A binder for this response regulatory domain-containing protein faced a surface of mixed chemistry. Nonpolar side chains from the target's strands and loops lay beside a helix bearing a tryptophan, and the site was bordered by charged groups and loop backbone. Covering the greasy part meant also displacing water from polar atoms that would need new partners.

Target sequence: MQVLLVEDQPQLAQRMAQGLSEAGFTVEVAANGMAALRFVESTEYDLVILDVMLPGLNAWKLQQAIRQKGQTPLLFLTTPGGIEDRLRGLELHEDDYLLKPFEAKALVARVKKVLRRDRGR

Starting design, an 87-residue helical minibinder: PPRRPLTEEERRRVERALIRIILLFRRVARRGPLDEEIARRAERLNRIASQLRAMLYGDDDSDFSIDDVISDDADSSMEFILRRLQN

Backbone model:
């Protein structure tokens, strides 16, 4: 299972990648939006974990590139302020995001849940 | 004069705008073949998102405020796309 982790904070990215690797995932880290786009264009991932606040992110191009490769699920990293209200017409399931701050165990559990749901389709 | 840091309220407004735009893009991507008008409006929203990110990280050299960037044009573009996706 290959996971792309898009996160610019090095210590957070390292803790997340460590937790996921220990759970048996192959993890690639993109520290900025340009790197994330290049990775998605060259490699098919089973999951993309995306910090919504990432510097230099071109979310439009990234999501178009992901769609060209298939239906790779996205897990968004955000804060409670970003999701306080019901987002009309924007289809947000509780498994689509993880709120910062979080523990590595919570990240791993959410990733396994998302991948199990996606594979059961 | 250098641009002042964003307040906590301003940062929350930016975060809310960015997640709304990202979720909209996910829904557009799931639709399949693109409507050209949807694509144009999505690209406009993408430029708005880019500007908001520049303001967060101090890379913005414009005089625009968050209110200037998160305008009625952004809201109308999102509403247009959402209505078109319902059909």

All structures and binding outcomes described here came from prediction, and none was measured.

The starting sequence served as the first working design, and the first mutant changed Q to L at position 86, in the binder's third helix. The glutamine had no lasting contact with the target. The change was predicted to be neutral. Leucine found no partner either, which probably explained why the polarity of this position mattered so little, and the glutamine stayed.

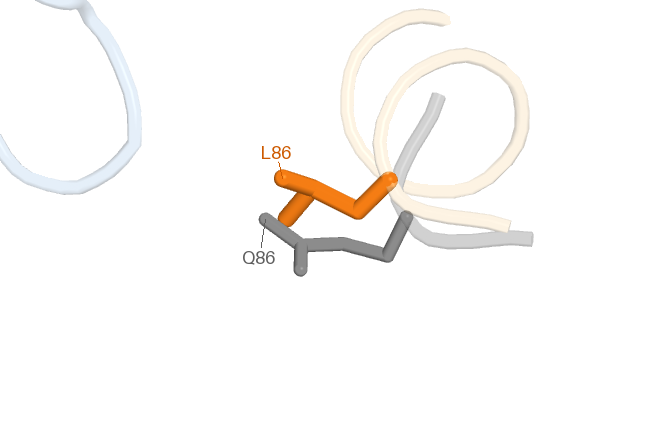
Q to L at binder position 86, with the old side chain gray and the new one orange; target residues, blue in close-ups, are too distant to appear. Dashes in these pictures mark polar contacts in a single prediction; the text goes by what most predictions agree on, which may be fewer bonds.

In the first helix, A to L at position 29 enlarged a side chain that rested against target R67. This mutant was predicted to bind worse, and alanine was kept. Leucine reached target W60, Q63 and Q64 as well as R67, but farther along the helix, binder E15 lost its packing with target T79, and binder R16 and I19 came away from target G82. The added bulk may have shifted the helix, at a cost that the new contacts did not repay.

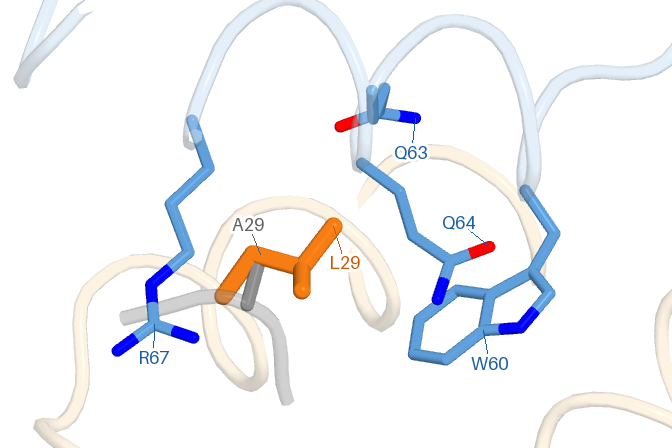
A to L at binder position 29, beside target W60, Q63, Q64 and R67.

The next mutant carried N to Y at position 46, in the second helix. The asparagine hydrogen-bonded to target N58 and to the backbone of target W60, and also lay against that tryptophan. Computed binding went down sharply. No reliable bound arrangement emerged, so new contacts could not be read. A large ring was probably unable to fit where the small amide had approached the target's backbone.

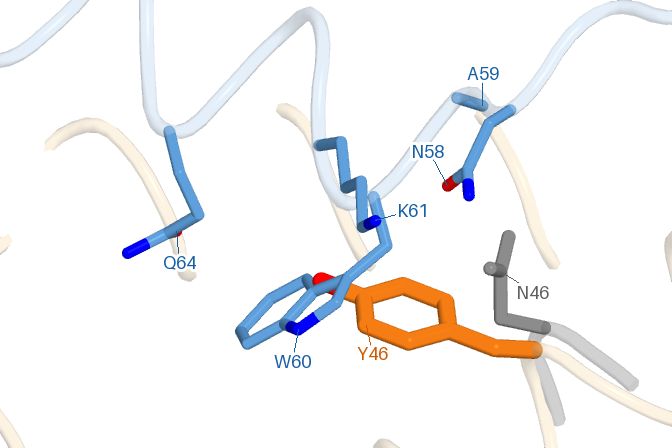
N to Y at binder position 46, overlaid on the working design's pose, with target N58, A59, W60, K61 and Q64.

R to V at position 26 replaced a first-helix arginine with several roles. It lay against target F76, formed a salt bridge with target D96 and hydrogen-bonded to the backbone of target E91, while its own backbone bonded to target Q63. The change was predicted to be strongly deleterious. Valine touched target F76 and L92 but made none of those polar links, and binder E15 lost its hold on target T79. Nonpolar contact alone apparently could not replace a long side chain that also delivered a charge.

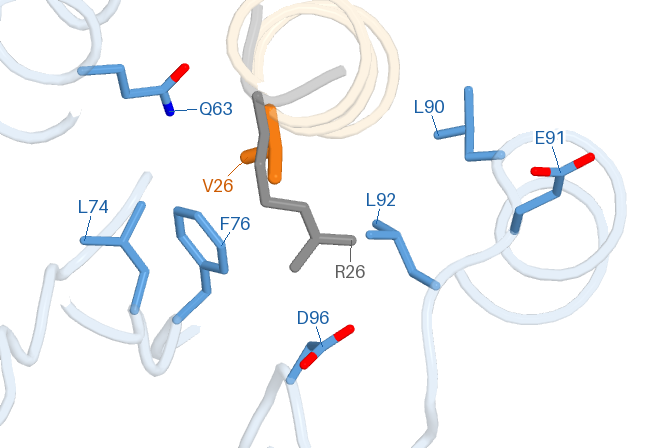
R to V at binder position 26, among target Q63, F76, E91, L92 and D96.

In the third helix, L to Y at position 82 altered a residue that sat against target G89. The mutant was predicted to bind much worse. Tyrosine touched both G89 and L90 of the target, while binder L24 lost contact with that same L90 and binder A29 parted from target R67. The larger ring may have intruded on the first helix's share of this loop and disturbed its seating.

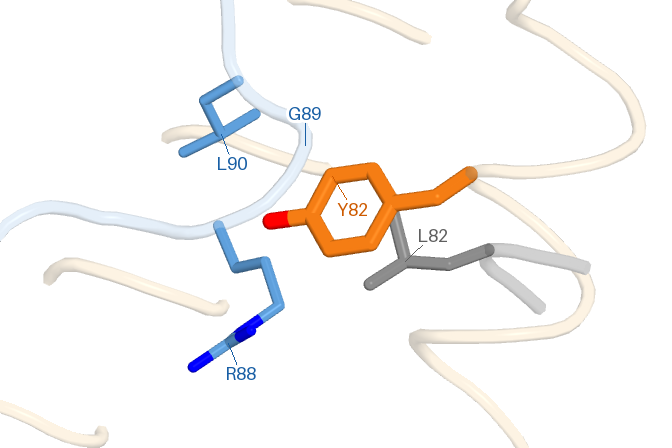
L to Y at binder position 82, next to target R88, G89 and L90.

N to L at position 46 exchanged the asparagine bonded to target N58 and the W60 backbone for a nonpolar residue of similar size. This was predicted to diminish binding greatly, and the binder could not be placed on the target with confidence. Leucine's side chain cannot form hydrogen bonds, which suggested that bulk had not been the only constraint here and that polarity also counted.

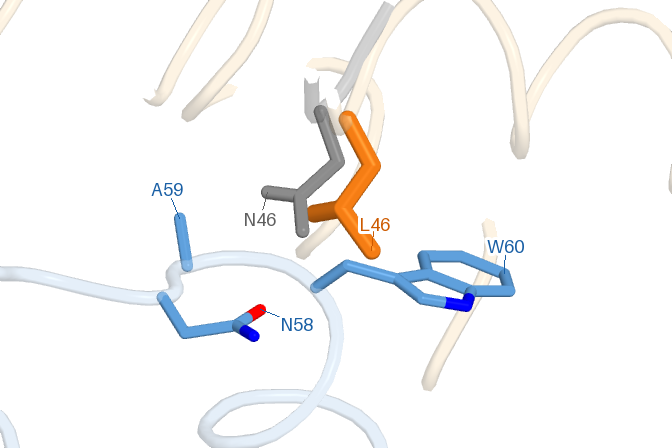
N to L at binder position 46, superimposed on the working design's pose, with target N58, A59 and W60.

With N to Q at position 46, the amide that engaged target N58 and W60 was moved outward by one methylene. Computed binding fell steeply, leaving no trustworthy model of the complex. Since the functional group was the same, the likely problem was reach: hydrogen bonds depend closely on distance and angle, and a backbone partner has little freedom to adjust.

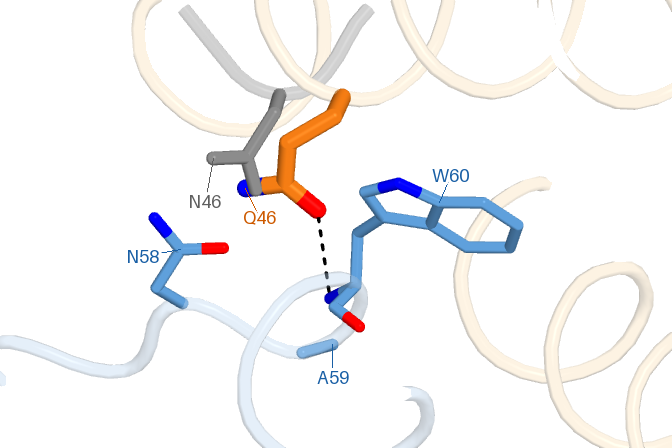
N to Q at binder position 46, near target N58, A59 and W60.

N to D at position 46 kept the shape of the residue facing target N58 and W60 but gave it a negative charge. The mutant was predicted to bind about as well as the working design, which retained asparagine. Aspartate lay against target N58 and W60 and hydrogen-bonded to the backbone of target A59 and W60. Taken together, the changes at this position pointed to a need for a short side chain with an oxygen placed to accept hydrogen bonds from backbone NH groups at the start of the target's helix.

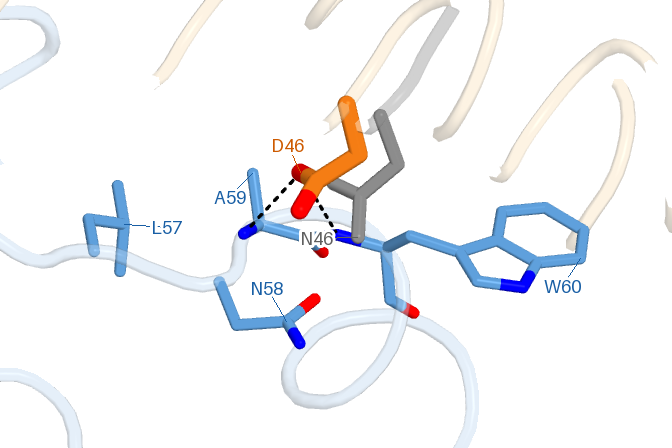
N to D at binder position 46, with target L57, N58, A59 and W60.

Back in the first helix, I to F at position 19 replaced a branched side chain in contact with target V52, F76 and G82. The change was predicted to boost binding. Phenylalanine kept those partners and added target T78, I83, L87 and L92, so the ring seemed to fill a largely nonpolar hollow that isoleucine had only partly occupied. Elsewhere, binder R27 gained a salt bridge with target E91. This mutant became the working design.

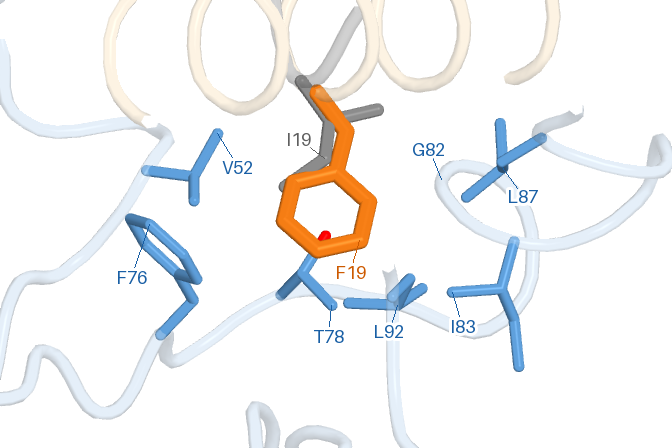
I to F at binder position 19, surrounded by target V52, F76, T78, G82, I83, L87 and L92.

F to Q at position 25 put a polar side chain in place of a first-helix ring that leaned on target A59 and W60. The mutant was predicted to bind far worse, and its position on the target was uncertain. A flexible amide would be a poor cover for an alanine and a tryptophan, so the loss of a broad nonpolar surface was the probable cause.

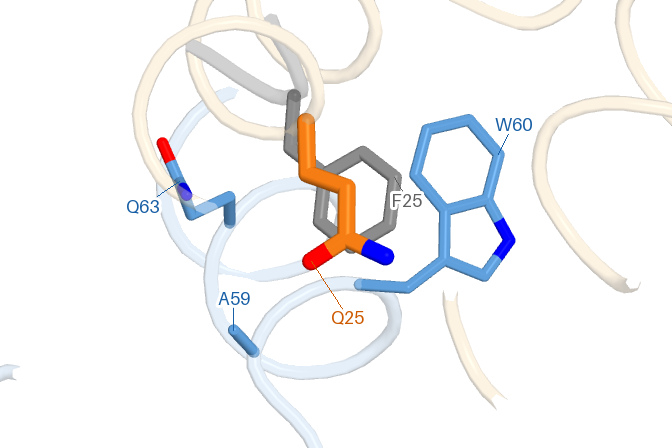
F to Q at binder position 25, laid over the working design's pose, with target A59, W60 and Q63.

The change of R to L at position 27 removed an arginine that lay along a target loop, hydrogen-bonding to the backbone of its G89 and pairing with its E91. Computed binding went down. Leucine touched only target L90, and the binder's R26 and R30 also lost their polar links to target E91. The arginine seemed to support a small network around that glutamate, which a hydrocarbon side chain could not maintain.

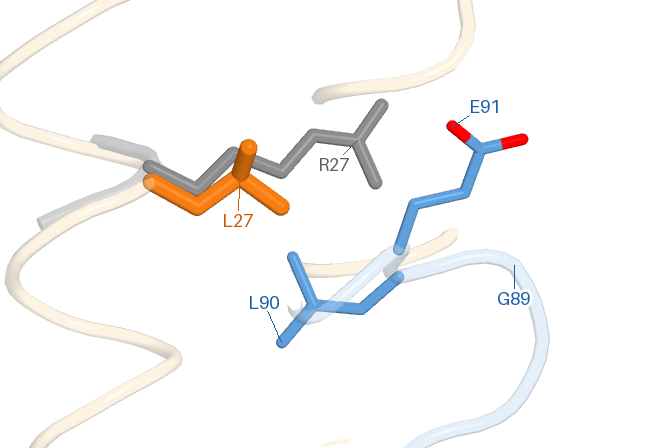
R to L at binder position 27, alongside target G89, L90 and E91.

In the second helix, Y to K at position 57 replaced a tyrosine that rested on target P55 and hydrogen-bonded to the backbone of target M53. Predicted binding was essentially unchanged, and tyrosine was retained. Lysine still lay against the proline but lacked the hydrogen bond. That bond may have been worth little at the rim of the site, or small contact shifts elsewhere may have offset its loss.

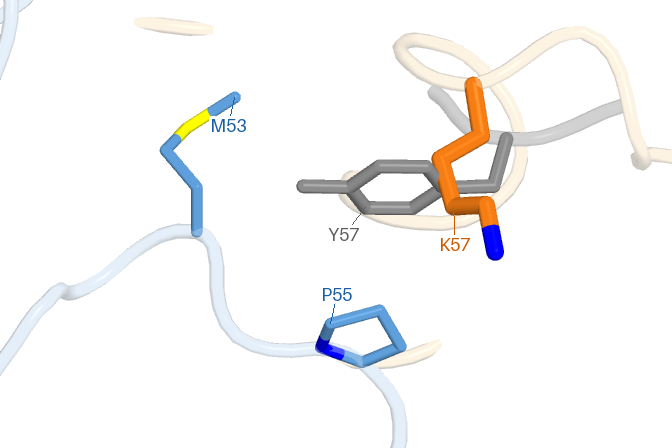
Y to K at binder position 57, with target M53 and P55.

R to K at position 16 swapped one positive residue for another in the first helix. In the working design, the arginine formed salt bridges with target E84 and D85. The swap was predicted to be neutral and was not carried forward. Lysine only grazed target G81, G82, E84, D85 and R86. The salt bridges perhaps contributed little, as is common for ion pairs open to water, although this mutant did not test removing the charge.

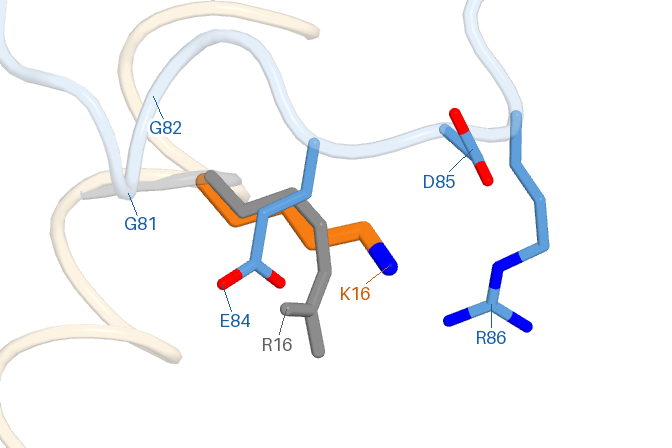
R to K at binder position 16, near target G81, G82, E84, D85 and R86.

A to R at position 29 introduced a long, charged side chain where alanine touched target R67 and bonded to it through the binder's backbone. The change was predicted to be severely deleterious, and no dependable complex was obtained. Repulsion between the two arginines was a plausible cause, as was the difficulty of fitting so long a residue against the target's helix.

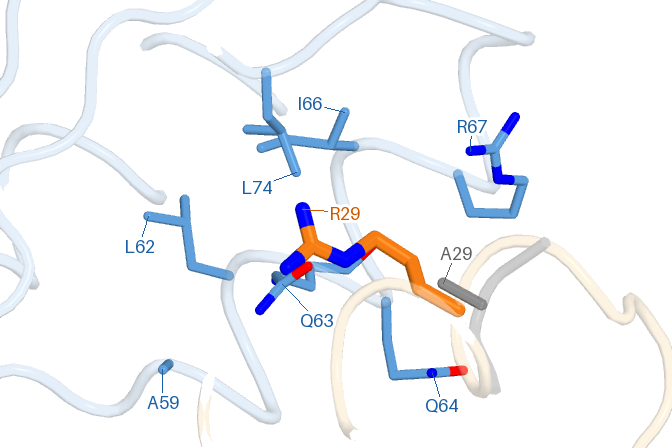
A to R at binder position 29, overlaid on the working design's pose, with target residues including Q63, Q64 and R67.

A to L at position 29 was then made in the design carrying F19, again replacing the alanine against target R67. This mutant was predicted to bind better, and it became the working design. Leucine met target W60, Q63, Q64 and R67, as it had before, but this time no contacts were lost elsewhere. The two leucine mutants differed only at position 19, so the phenylalanine may have anchored the helix well enough for the extra packing to pay off. The predicted effect of one change had been reversed by another nearly three helical turns away.

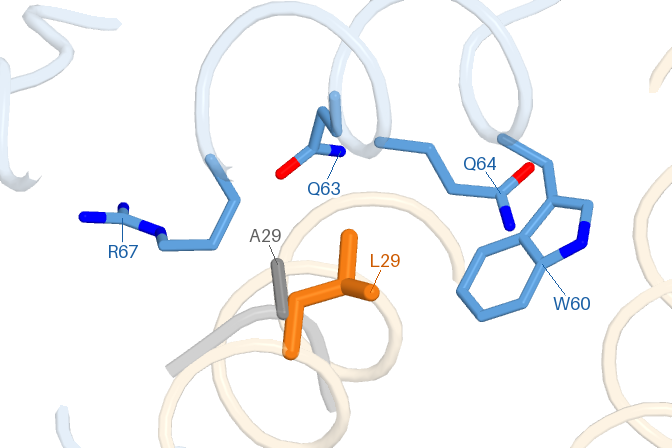
A to L at binder position 29, facing target W60, Q63, Q64 and R67.

I to N at position 22 altered the middle of the first helix, where isoleucine contacted target V52, A59 and F76 and its backbone bonded to target Q63. Computed binding dropped a long way, with no convincing placement of the binder. An amide among those nonpolar side chains would probably have given up its water without finding good hydrogen-bond partners.

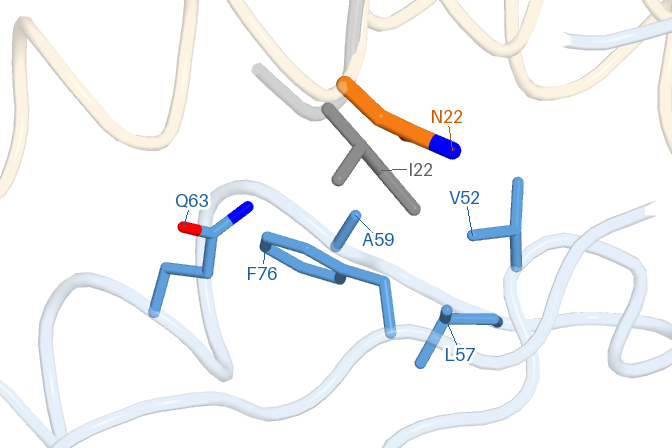
I to N at binder position 22, superimposed on the working design's pose, with target V52, L57, A59, Q63 and F76.

E to W at position 43 placed a large aromatic residue in the second helix, where glutamate only brushed target W60. It was predicted to diminish binding drastically, and the model settled on no reliable arrangement. The glutamate's slight contact did not explain so large an effect. One possibility was crowding, since binder F25, V28, L29, L34, A42 and N46 already surrounded the target's tryptophan.

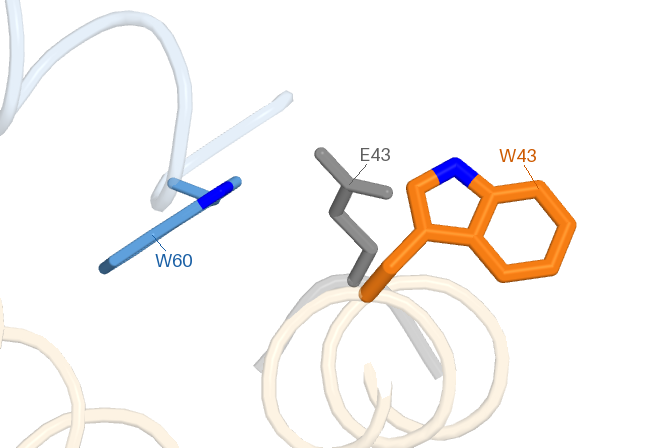
E to W at binder position 43, laid over the working design's pose, with target W60.

R to Q at position 27 substituted an uncharged polar residue for the arginine that bonded to the backbone of target G89 and formed a salt bridge with target E91. Computed binding held about level, so arginine stayed. Glutamine hydrogen-bonded to the backbone of target G89 and E91 and lay against target L90 and E91. Set beside the leucine mutant, this suggested that hydrogen bonding to the loop mattered more here than the positive charge.

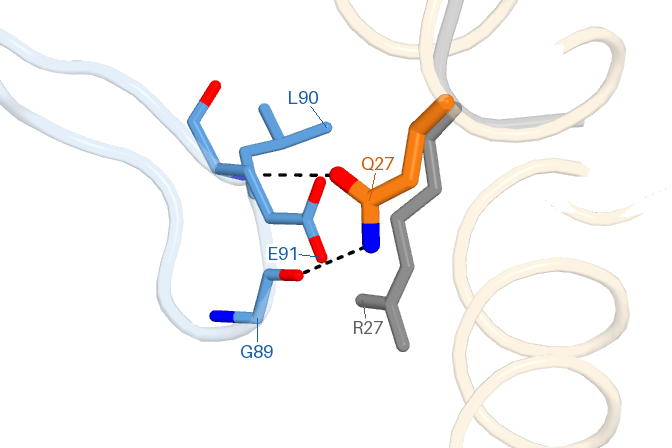
R to Q at binder position 27, beside target G89, L90 and E91.

The best design overall carried two changes, I to F at position 19 and A to L at position 29, and was predicted to bind far better than the starting design.

Final sequence: PPRRPLTEEERRRVERALFRIILLFRRVLRRGPLDEEIARRAERLNRIASQLRAMLYGDDDSDFSIDDVISDDADSSMEFILRRLQN

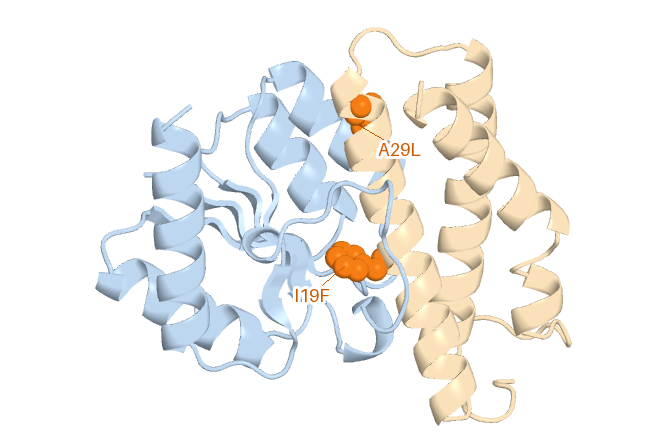
The whole final complex, with the target pale blue, the binder pale orange and the changed binder side chains, F19 and L29, as orange spheres.

The predictions favored a binder whose first helix laid nonpolar side chains across the site. Phenylalanine suited position 19, in the hollow around target V52, F76 and L92, while isoleucine at 22 and phenylalanine at 25 extended the cover to target A59 and W60. Leucine at 29 added packing against the target's helix, but was favored only with phenylalanine at 19. Around this core, the preferred polar residues were arginine at 26 to reach target D96 and the E91 backbone, a hydrogen-bond donor such as arginine or glutamine at 27, and a short acceptor, asparagine or aspartate, at 46 to meet the backbone of target W60.

Binder positions 16, 57 and 86 each tolerated the one change tried. The predictions argued against polar amides at 22 or 25, nonpolar replacements at 26, 27 or 46, even one extra methylene at 46, and an arginine at 29 facing target R67. They also disfavored large rings at 43 and 82, so added bulk appeared useful only where the target had room for it and the neighboring contacts could largely stay in place.